A nanobody against an HTH IS408-type domain-containing protein

The target is a bacterial HTH IS408-type domain-containing protein, with this sequence: MAKKKKRTAMRKIREILRLHFDSKSSNRQIADALQMSKTNVYNSLSRFKESELTWPIPEDMPDTELQEGI

The starting nanobody, numbered sequentially rather than by an antibody scheme, is: QVQLQESGGGLVQAGGSLRLSCAASGTTSDIIIMGWYRQAPGKERELVASIGRKGRTNYADSVKGRFTISRDNAKNTVYLQMNSLKPEDTAVYYCAVRDKDSYNRADDFSYWGQGTQVTVSS

The predicted pose of the binder on its target:
């Protein structure tokens, strides 16, 4: 159960980042598209922006490395 | 506000080396990442390398093993050592900085240098 929740959370983070950086979508547009709150989208983007990770994320980066980096 | 001053570009023969430098000044305590992007004619700007204040590095696959990014925290300066240069490395190289205040910006990096030309002749 914990592994599945972490994998789902990292999949959602990757989708938020793609919509933000590639599609230039607003936080509201991202929240609507992913059926999340605008606050959760903002918090996810803030975690990334305060991390040492850069966009684009390598496609072969494992979820464990992404989770540790944010 | 962060100001970036780049140096070190130029013309070099294939197989040669160059070292780029970028000094940051201003409100540098909020800098999280310093890095280098490049843009060749007709191509999109791409990340070359980045380094965080804790030392995490990221490299484009095309430069791994040939380029090394490093950071002098006392001088707020980032360096890109470029070895074994190839004609396909020819581009304008831009220094870039991400700081804490970029939360809602669509761009990954908040501040950019003016760019420095690197030309690798065959």
């Amino acid at each position: 159960m914990a592994k599945k929740k972490k994998r789902t959370a990292m999949r959602k983070i990757r989708e938020i980042l793609r919509l933000h950086f590639d599609s230039k979508s607003s936080n509201r547009q991202i929240a609507d598209a992913l059926q999340m709150s605008k606050t959760n989208v903002y918090n996810s983007l803030s975690r990334f922006k305060e991390s040492e990770l850069t966009w684009p994320i390598p496609e072969d980066m494992p979820d464990t490395e992404l989770q540790e980096g944010i | 506000q962060v100001q970036l001053q780049e140096s070190g570009g130029g013309l070099v023969q294939a197989g040669g080396s160059l070292r780029l430098s970028c000094a940051a000044s201003g409100t540098t305590s909020d800098i999280i990442i310093m890095g280098w992007y490049r843009q060749a004619p007709g191509k999109e700007r791409e990340l070359v390398a980045s380094i965080g204040r804790k030392g995490r590095t990221n490299y484009a696959d095309s430069v791994k093993g040939r380029f090394t990014i490093s950071r002098d925290n006392a001088k707020n300066t980032v360096y890109l050592q470029m070895n074994s240069l190839k004609p396909e490395d020819t581009a304008v190289y831009y220094c870039a900085v991400r700081d804490k205040d970029s939360y809602n910006r669509a761009d990954d990096f908040s501040y950019w240098g003016q760019g420095t030309q690197v030309t690798v002749s065959s």

All structures and binding effects described here are computed predictions, not experimental measurements.

The first variant combines G52R in the binder's CDR2 loop with F109W in CDR3, and is a predicted setback against the starting design. Arginine adds bulk and positive charge where there was no side chain, and tryptophan enlarges an aromatic ring. Neither design can be placed reliably on the target, so contacts cannot explain the loss.

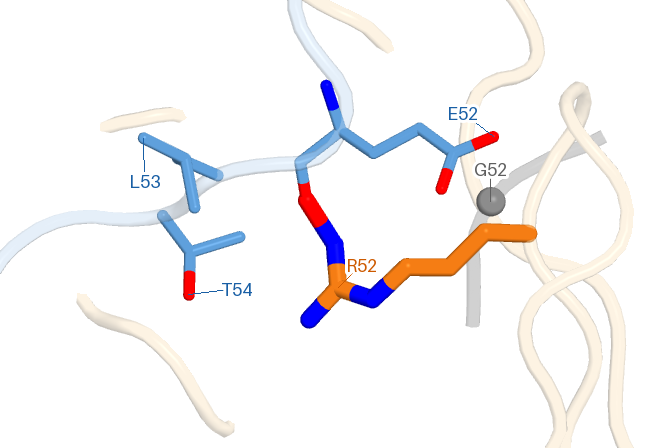
G52R near target E52, L53 and T54, with the old residue in gray, the new one in orange and the target's residues in blue. In every panel, a dashed line is a polar contact in that particular model; the text follows the consensus of the predictions, so the two can differ.

Once G52D and R56D are introduced into the starting design, the binder is expected to hold the target more loosely. CDR2 loses a positive charge and gains two negative ones, but what these charges face is uncertain, and the pair is dropped.

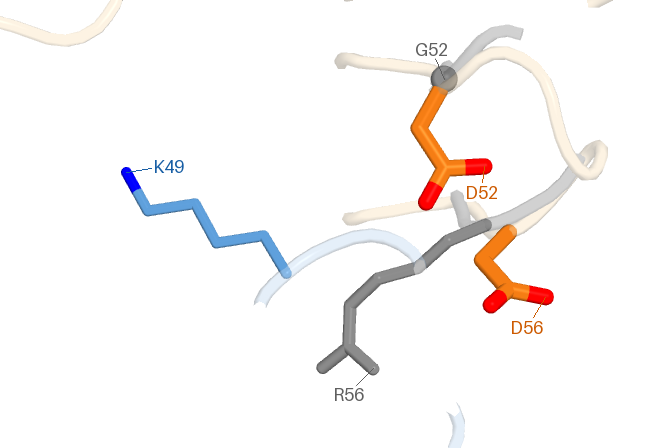
R56D and G52D with target K49, the old binder laid onto the new pose.

With S102G and Y103F in CDR3, the modelled binder appears to bind less tightly than the start. Both mutations remove a hydroxyl group, and glycine also frees the backbone. Without a dependable pose, the loss cannot be traced to either change.

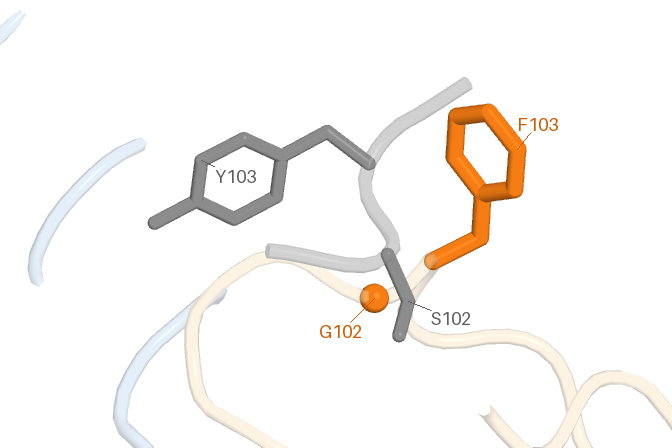
Y103F and S102G, the old binder laid onto the new pose, with no target residue close enough to draw.

If N104S and D107E are made in CDR3, predicted binding is comparable to that of the start. These are mild changes, shortening a polar side chain and lengthening an acidic one. The pose remains unsettled, and neither is kept.

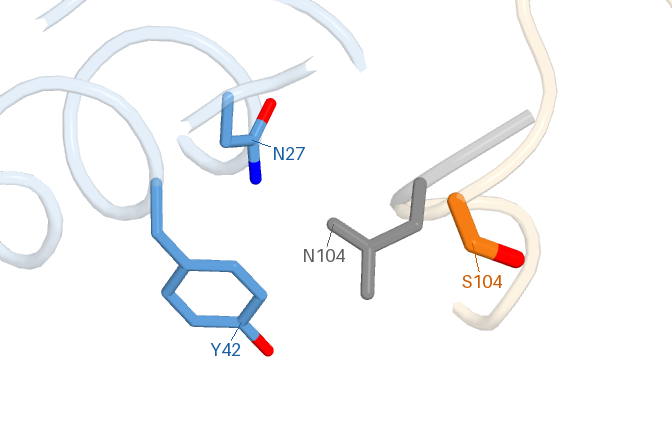
N104S with target N27 and Y42.

The variant pairing I32K in CDR1 with G52R underperforms the starting design in predicted binding. It adds two positive charges and gives up a branched hydrophobic side chain, with no trustworthy contacts to show which matters.

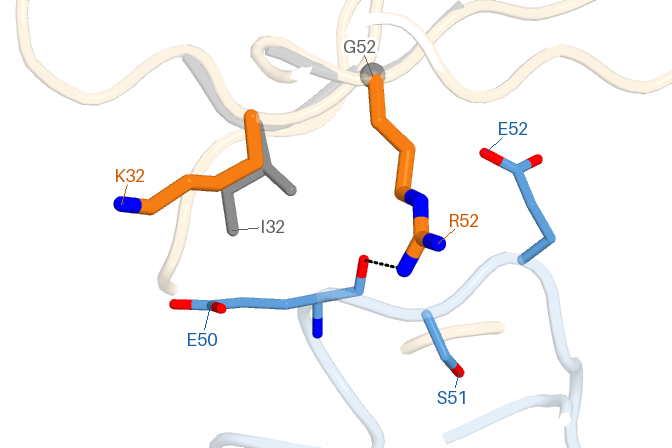
I32K and G52R with target E50, S51 and E52, the old binder laid onto the new pose.

G52S together with D108V in CDR3 is likely a setback, as modelled. Serine is a modest replacement for glycine, while valine exchanges a charge for a hydrophobic branch. The binder's placement is still too uncertain to suggest a cause.

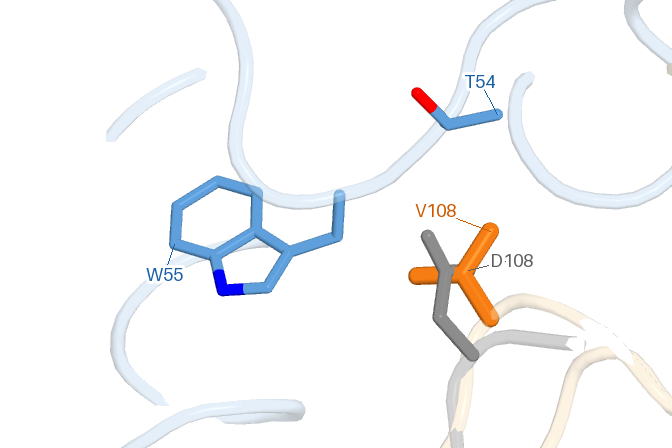
D108V with target T54 and W55, the old binder laid onto the new pose.

Once R98S and F109W are made in CDR3, computed binding is looser than at the start. A long cationic side chain becomes short and neutral, and the aromatic residue grows. F109W has now featured in two losses, but never alone.

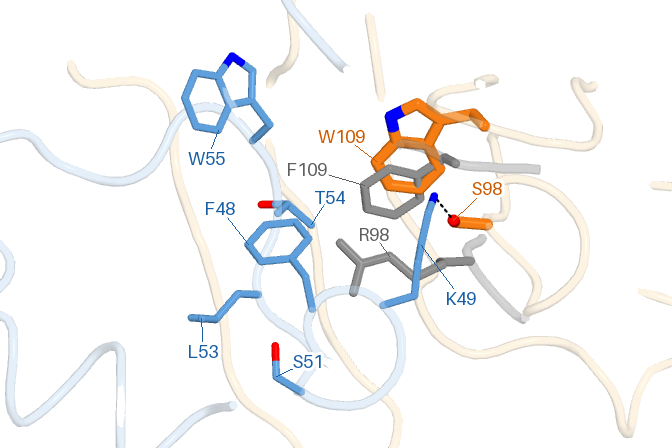
R98S and F109W with target F48, K49, S51, L53, T54 and W55.

With I33D in CDR1 and G52R, the binder appears less tightly bound in the prediction. Two uncharged positions become charged, and no clear pose emerges. G52R has lost with three different partners, which casts suspicion on it without isolating its effect.

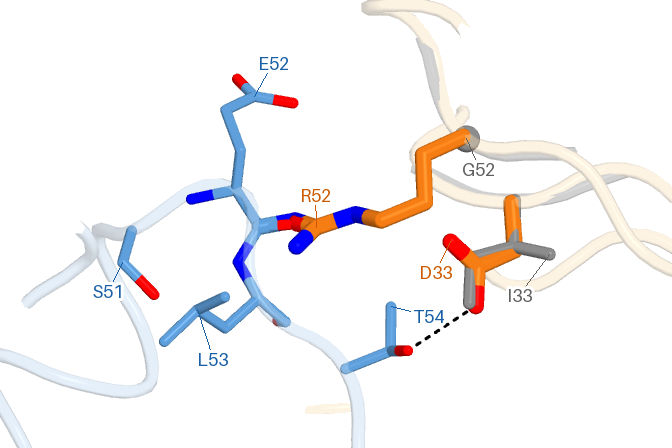
G52R and I33D with target S51, E52, L53 and T54, the old binder laid onto the new pose.

If I33W and R98G are made, binding is expected to be poorer than at the start. CDR1 gains a bulky indole while CDR3 loses an entire arginine side chain. The uncertain structure cannot separate the two effects.

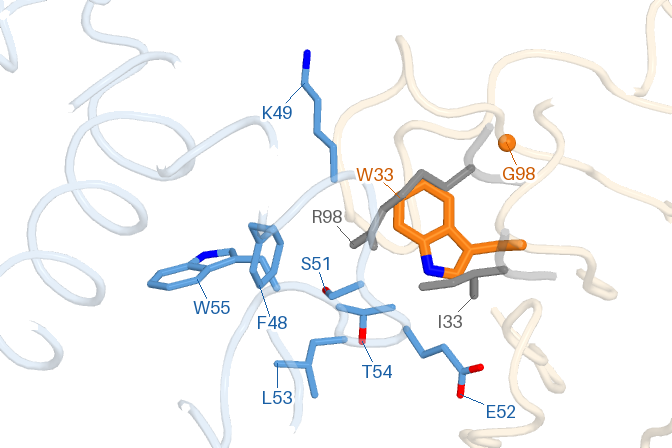
R98G and I33W with target residues including F48, S51, E52 and T54.

The I33W and R98S variant also falls short of the starting design in computed binding. Serine is less flexible than glycine, so the freedom of glycine is unlikely to be the whole explanation for the previous loss. Both variants add the indole and lack the arginine.

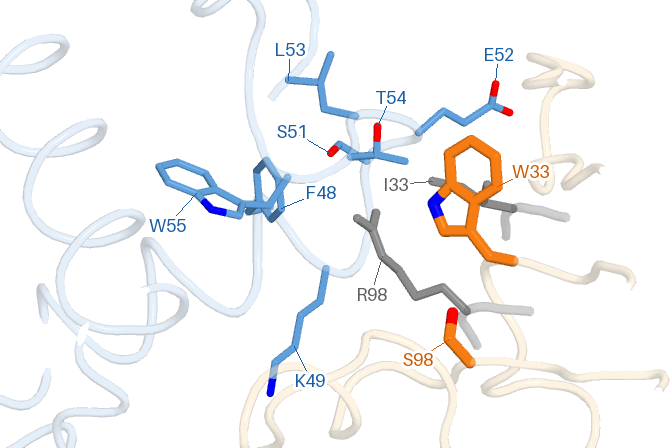
I33W and R98S with target residues including F48, S51, E52 and T54.

A106V alone is predicted to be a wash. A little more hydrophobic bulk in CDR3 does not settle the pose, and the starting sequence remains the best design so far.

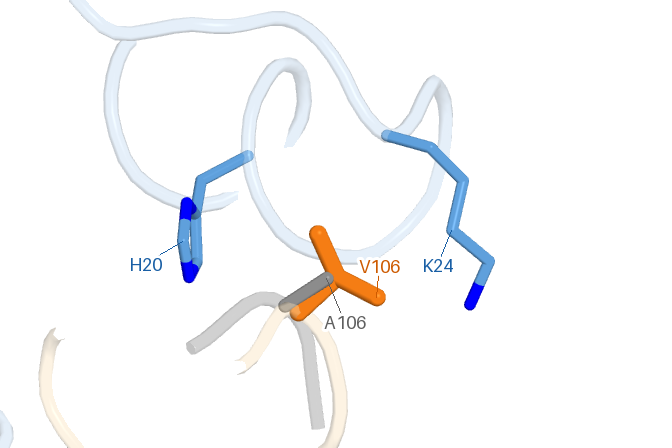
A106V with target H20 and K24.

Once S102K and D108Q are introduced into CDR3, the binder is predicted to bind more tightly, and both mutations are carried forward. A credible pose now appears. Binder Q108 rests against target F21 and W55 and hydrogen-bonds to the backbone of W55, whereas binder K102 makes no consistent contact. Glutamine is longer than aspartate, is neutral and can donate a hydrogen bond, which plausibly suits an aromatic patch with exposed backbone. The contacts point to D108Q, although an indirect contribution from S102K cannot be excluded.

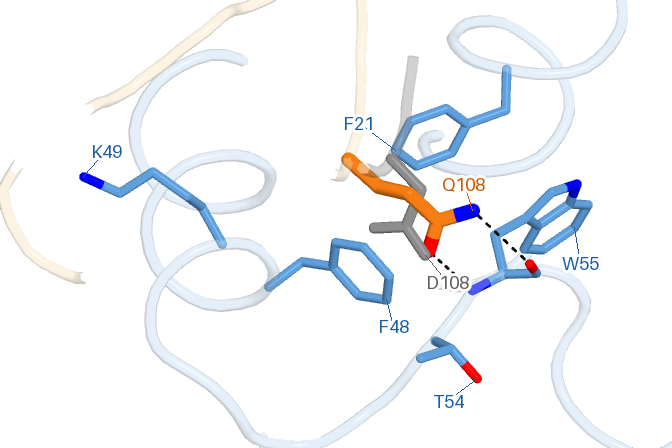
D108Q with target F21, F48, K49, T54 and W55.

With I33Y in CDR1 and S50R in CDR2, the modelled binder appears to bind far less tightly than this new best design. Beforehand, binder I33 lies against target E52 and T54, and binder S50 just grazes T54. Afterwards there is no reliable pose. Two larger side chains directed at the same stretch of target may crowd it, and neither is kept.

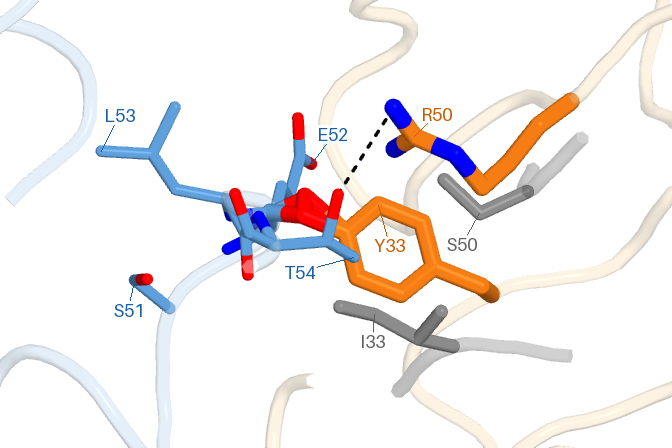
I33Y and S50R with target S51, E52, L53 and T54.

If R98K and Y103T are made in CDR3, predicted binding is poorer, and the pair is discarded. In the best design so far, binder R98 hydrogen-bonds to the backbone of target F48, S51 and L53, and both R98 and Y103 lean on target K49. The variant loses its well-defined pose. Lysine keeps the charge but lacks arginine's broad, planar array of hydrogen-bond donors, a plausible cause, though this variant cannot rule out Y103T.

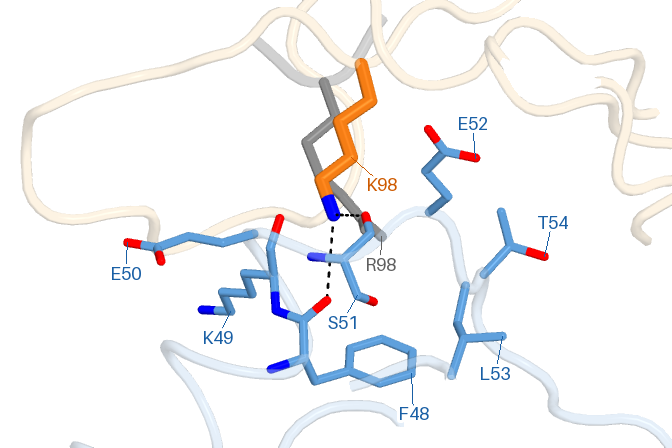
R98K with target residues including F48, K49, S51 and L53.

The I32L and G52D variant underperforms the best design so far in modelled binding. Binder I32 had packed against target E50 and E52, with binder G52 lightly touching E52, and the pose now becomes uncertain. An aspartate close to that glutamate could be repelled, and leucine may fit differently. Since variants with arginine or serine at binder position 52 also lose, a need for glycine's small size or backbone freedom is a more general inference than charge.

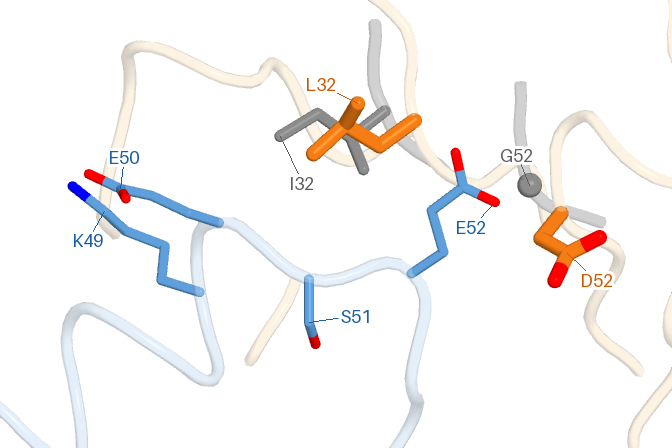
I32L and G52D with target K49, E50, S51 and E52.

D99T with A106Q, both in CDR3, is a predicted improvement, and the pair is kept. Binder position 99 has no persistent contact before or after. Where A106 only brushed target F21, Q106 reaches lightly across H20, F21, K24, S25 and K49, a largely polar patch that may suit an amide. Elsewhere, binder L47 in the framework and F109 gain packing against target T54, and the backbone of binder R105 hydrogen-bonds to target K49, while binder Y103 loses its packing there. The gain may reflect a resettling of the interface, and cannot be assigned to either mutation.

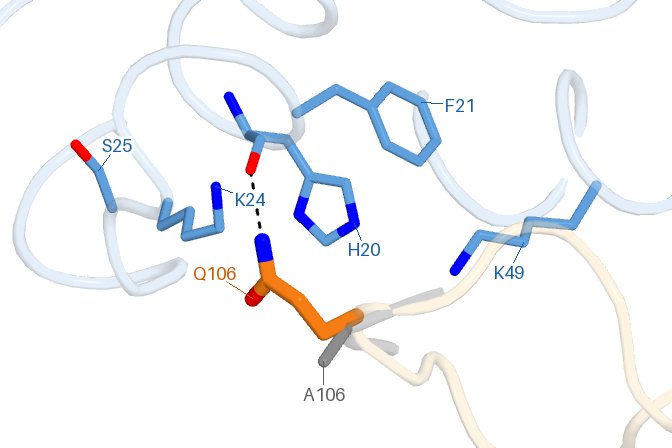
A106Q with target H20, F21, K24, S25 and K49.

Once R56W is made in CDR2, the binder is expected to bind more loosely, so arginine stays. Binder R56 lies against target E52 and L53 and forms a salt bridge with E65. Tryptophan keeps that packing and extends it to target M61, E65 and G69, while binder Y103 and R105 gain packing against target K49 and H20, respectively. The salt bridge, however, is gone. At this acidic site, a complementary charge seems to be worth more than broader contact.

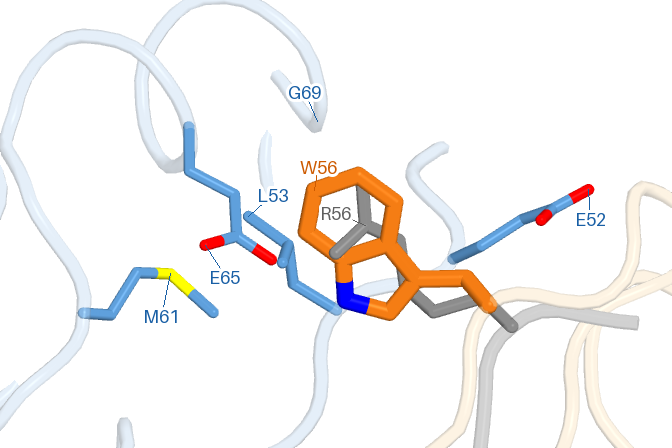
R56W with target E52, L53, M61, E65 and G69.

With I33V in CDR1, the modelled binder appears to bind more tightly, and becomes the best design so far. Valine, one carbon smaller, keeps the contact with target E52 but gives up T54. Binder S50 now packs against T54, binder L47 shifts from T54 to target P56, and binder N58 gains a hydrogen bond to the P56 backbone, although binder R98 loses its bond to target F48. Trimming the side chain probably lets neighboring residues seat more closely. This agrees with the losses of the paired variants carrying tryptophan or tyrosine here, while the aspartate variant hints that small size alone is not enough.

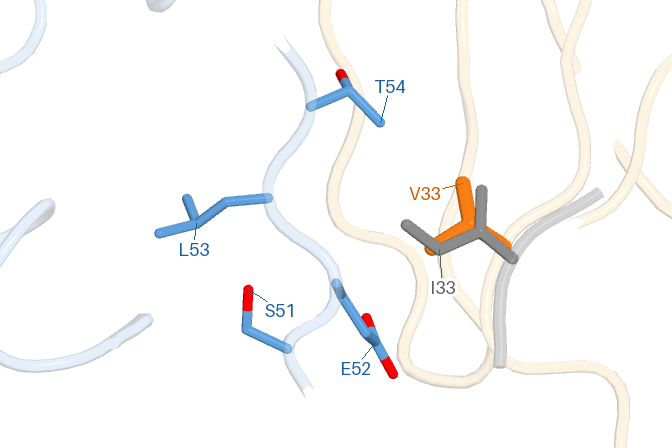
I33V with target S51, E52, L53 and T54.

If S29F in CDR1 and Y103T in CDR3 are made, binding is predicted to be better again, and both are kept. Neither serine nor phenylalanine at binder position 29 engages the target steadily. Binder Y103 only skimmed target Y42 and K49, whereas the compact T103 packs against K49, and binder R98 regains its bond to the target F48 backbone. The contacts favor Y103T as the cause without isolating it. Its presence in an improved design also makes R98K the likelier source of their earlier joint loss.

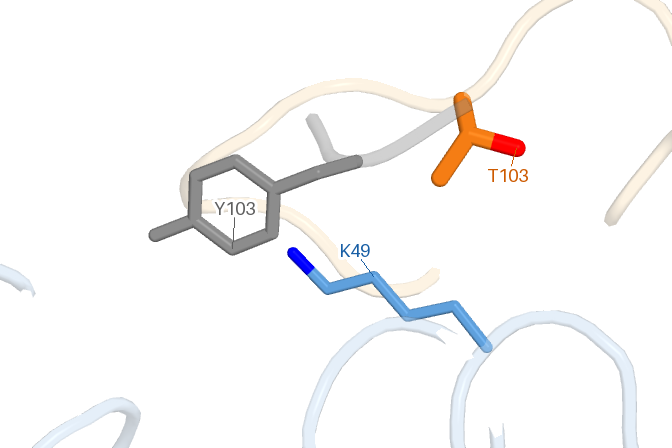
Y103T with target K49, the old binder laid onto the new pose.

The best design overall carries S29F, I33V, D99T, S102K, Y103T, A106Q and D108Q. It is predicted to bind far better than the start, with moderate confidence in the modelled interface. Its sequence is: QVQLQESGGGLVQAGGSLRLSCAASGTTFDIIVMGWYRQAPGKERELVASIGRKGRTNYADSVKGRFTISRDNAKNTVYLQMNSLKPEDTAVYYCAVRTKDKTNRQDQFSYWGQGTQVTVSS

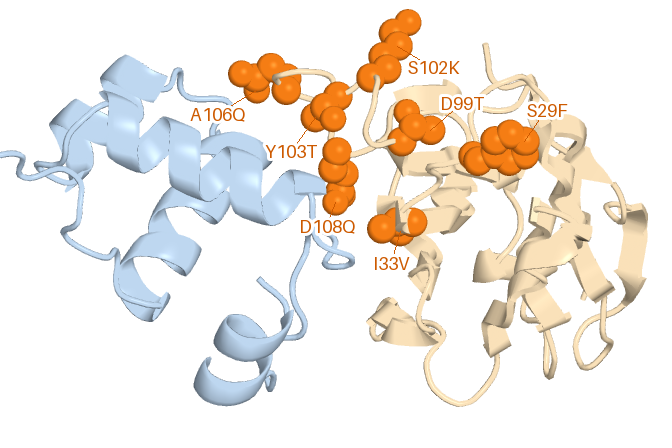
The final complex, with the target in pale blue, the binder in pale orange and the side chains that differ from the start as orange spheres.

The predictions favor a binder that follows the target from F48 to P58 and makes hydrogen bonds to its exposed backbone. Arginine at binder position 98 bonds to the backbone of target F48, S51 and L53, and asparagine at 58 to that of T54 and P56. Glutamine at 108 bonds to the backbone of target W55 while packing against F21, T54 and W55. Around the target's acidic residues, the favored binder has isoleucine at 32 against E50 and E52, backbone hydrogen bonds from its R53 and K54 to E52, and arginine at 56 paired with E65. Binder T103 and the backbone of N104 and R105 hold target K49, while hydrophobic L47 and F109 cover target P56 and T54.

Close to target E52 and T54, the predictions favor small binder residues: valine at 33, serine at 50 and glycine at 52. They argue against adding bulk or charge at these positions and against replacing binder R98, though that evidence comes from paired mutations. They also disfavor trading the salt bridge of binder R56 for a larger aromatic surface.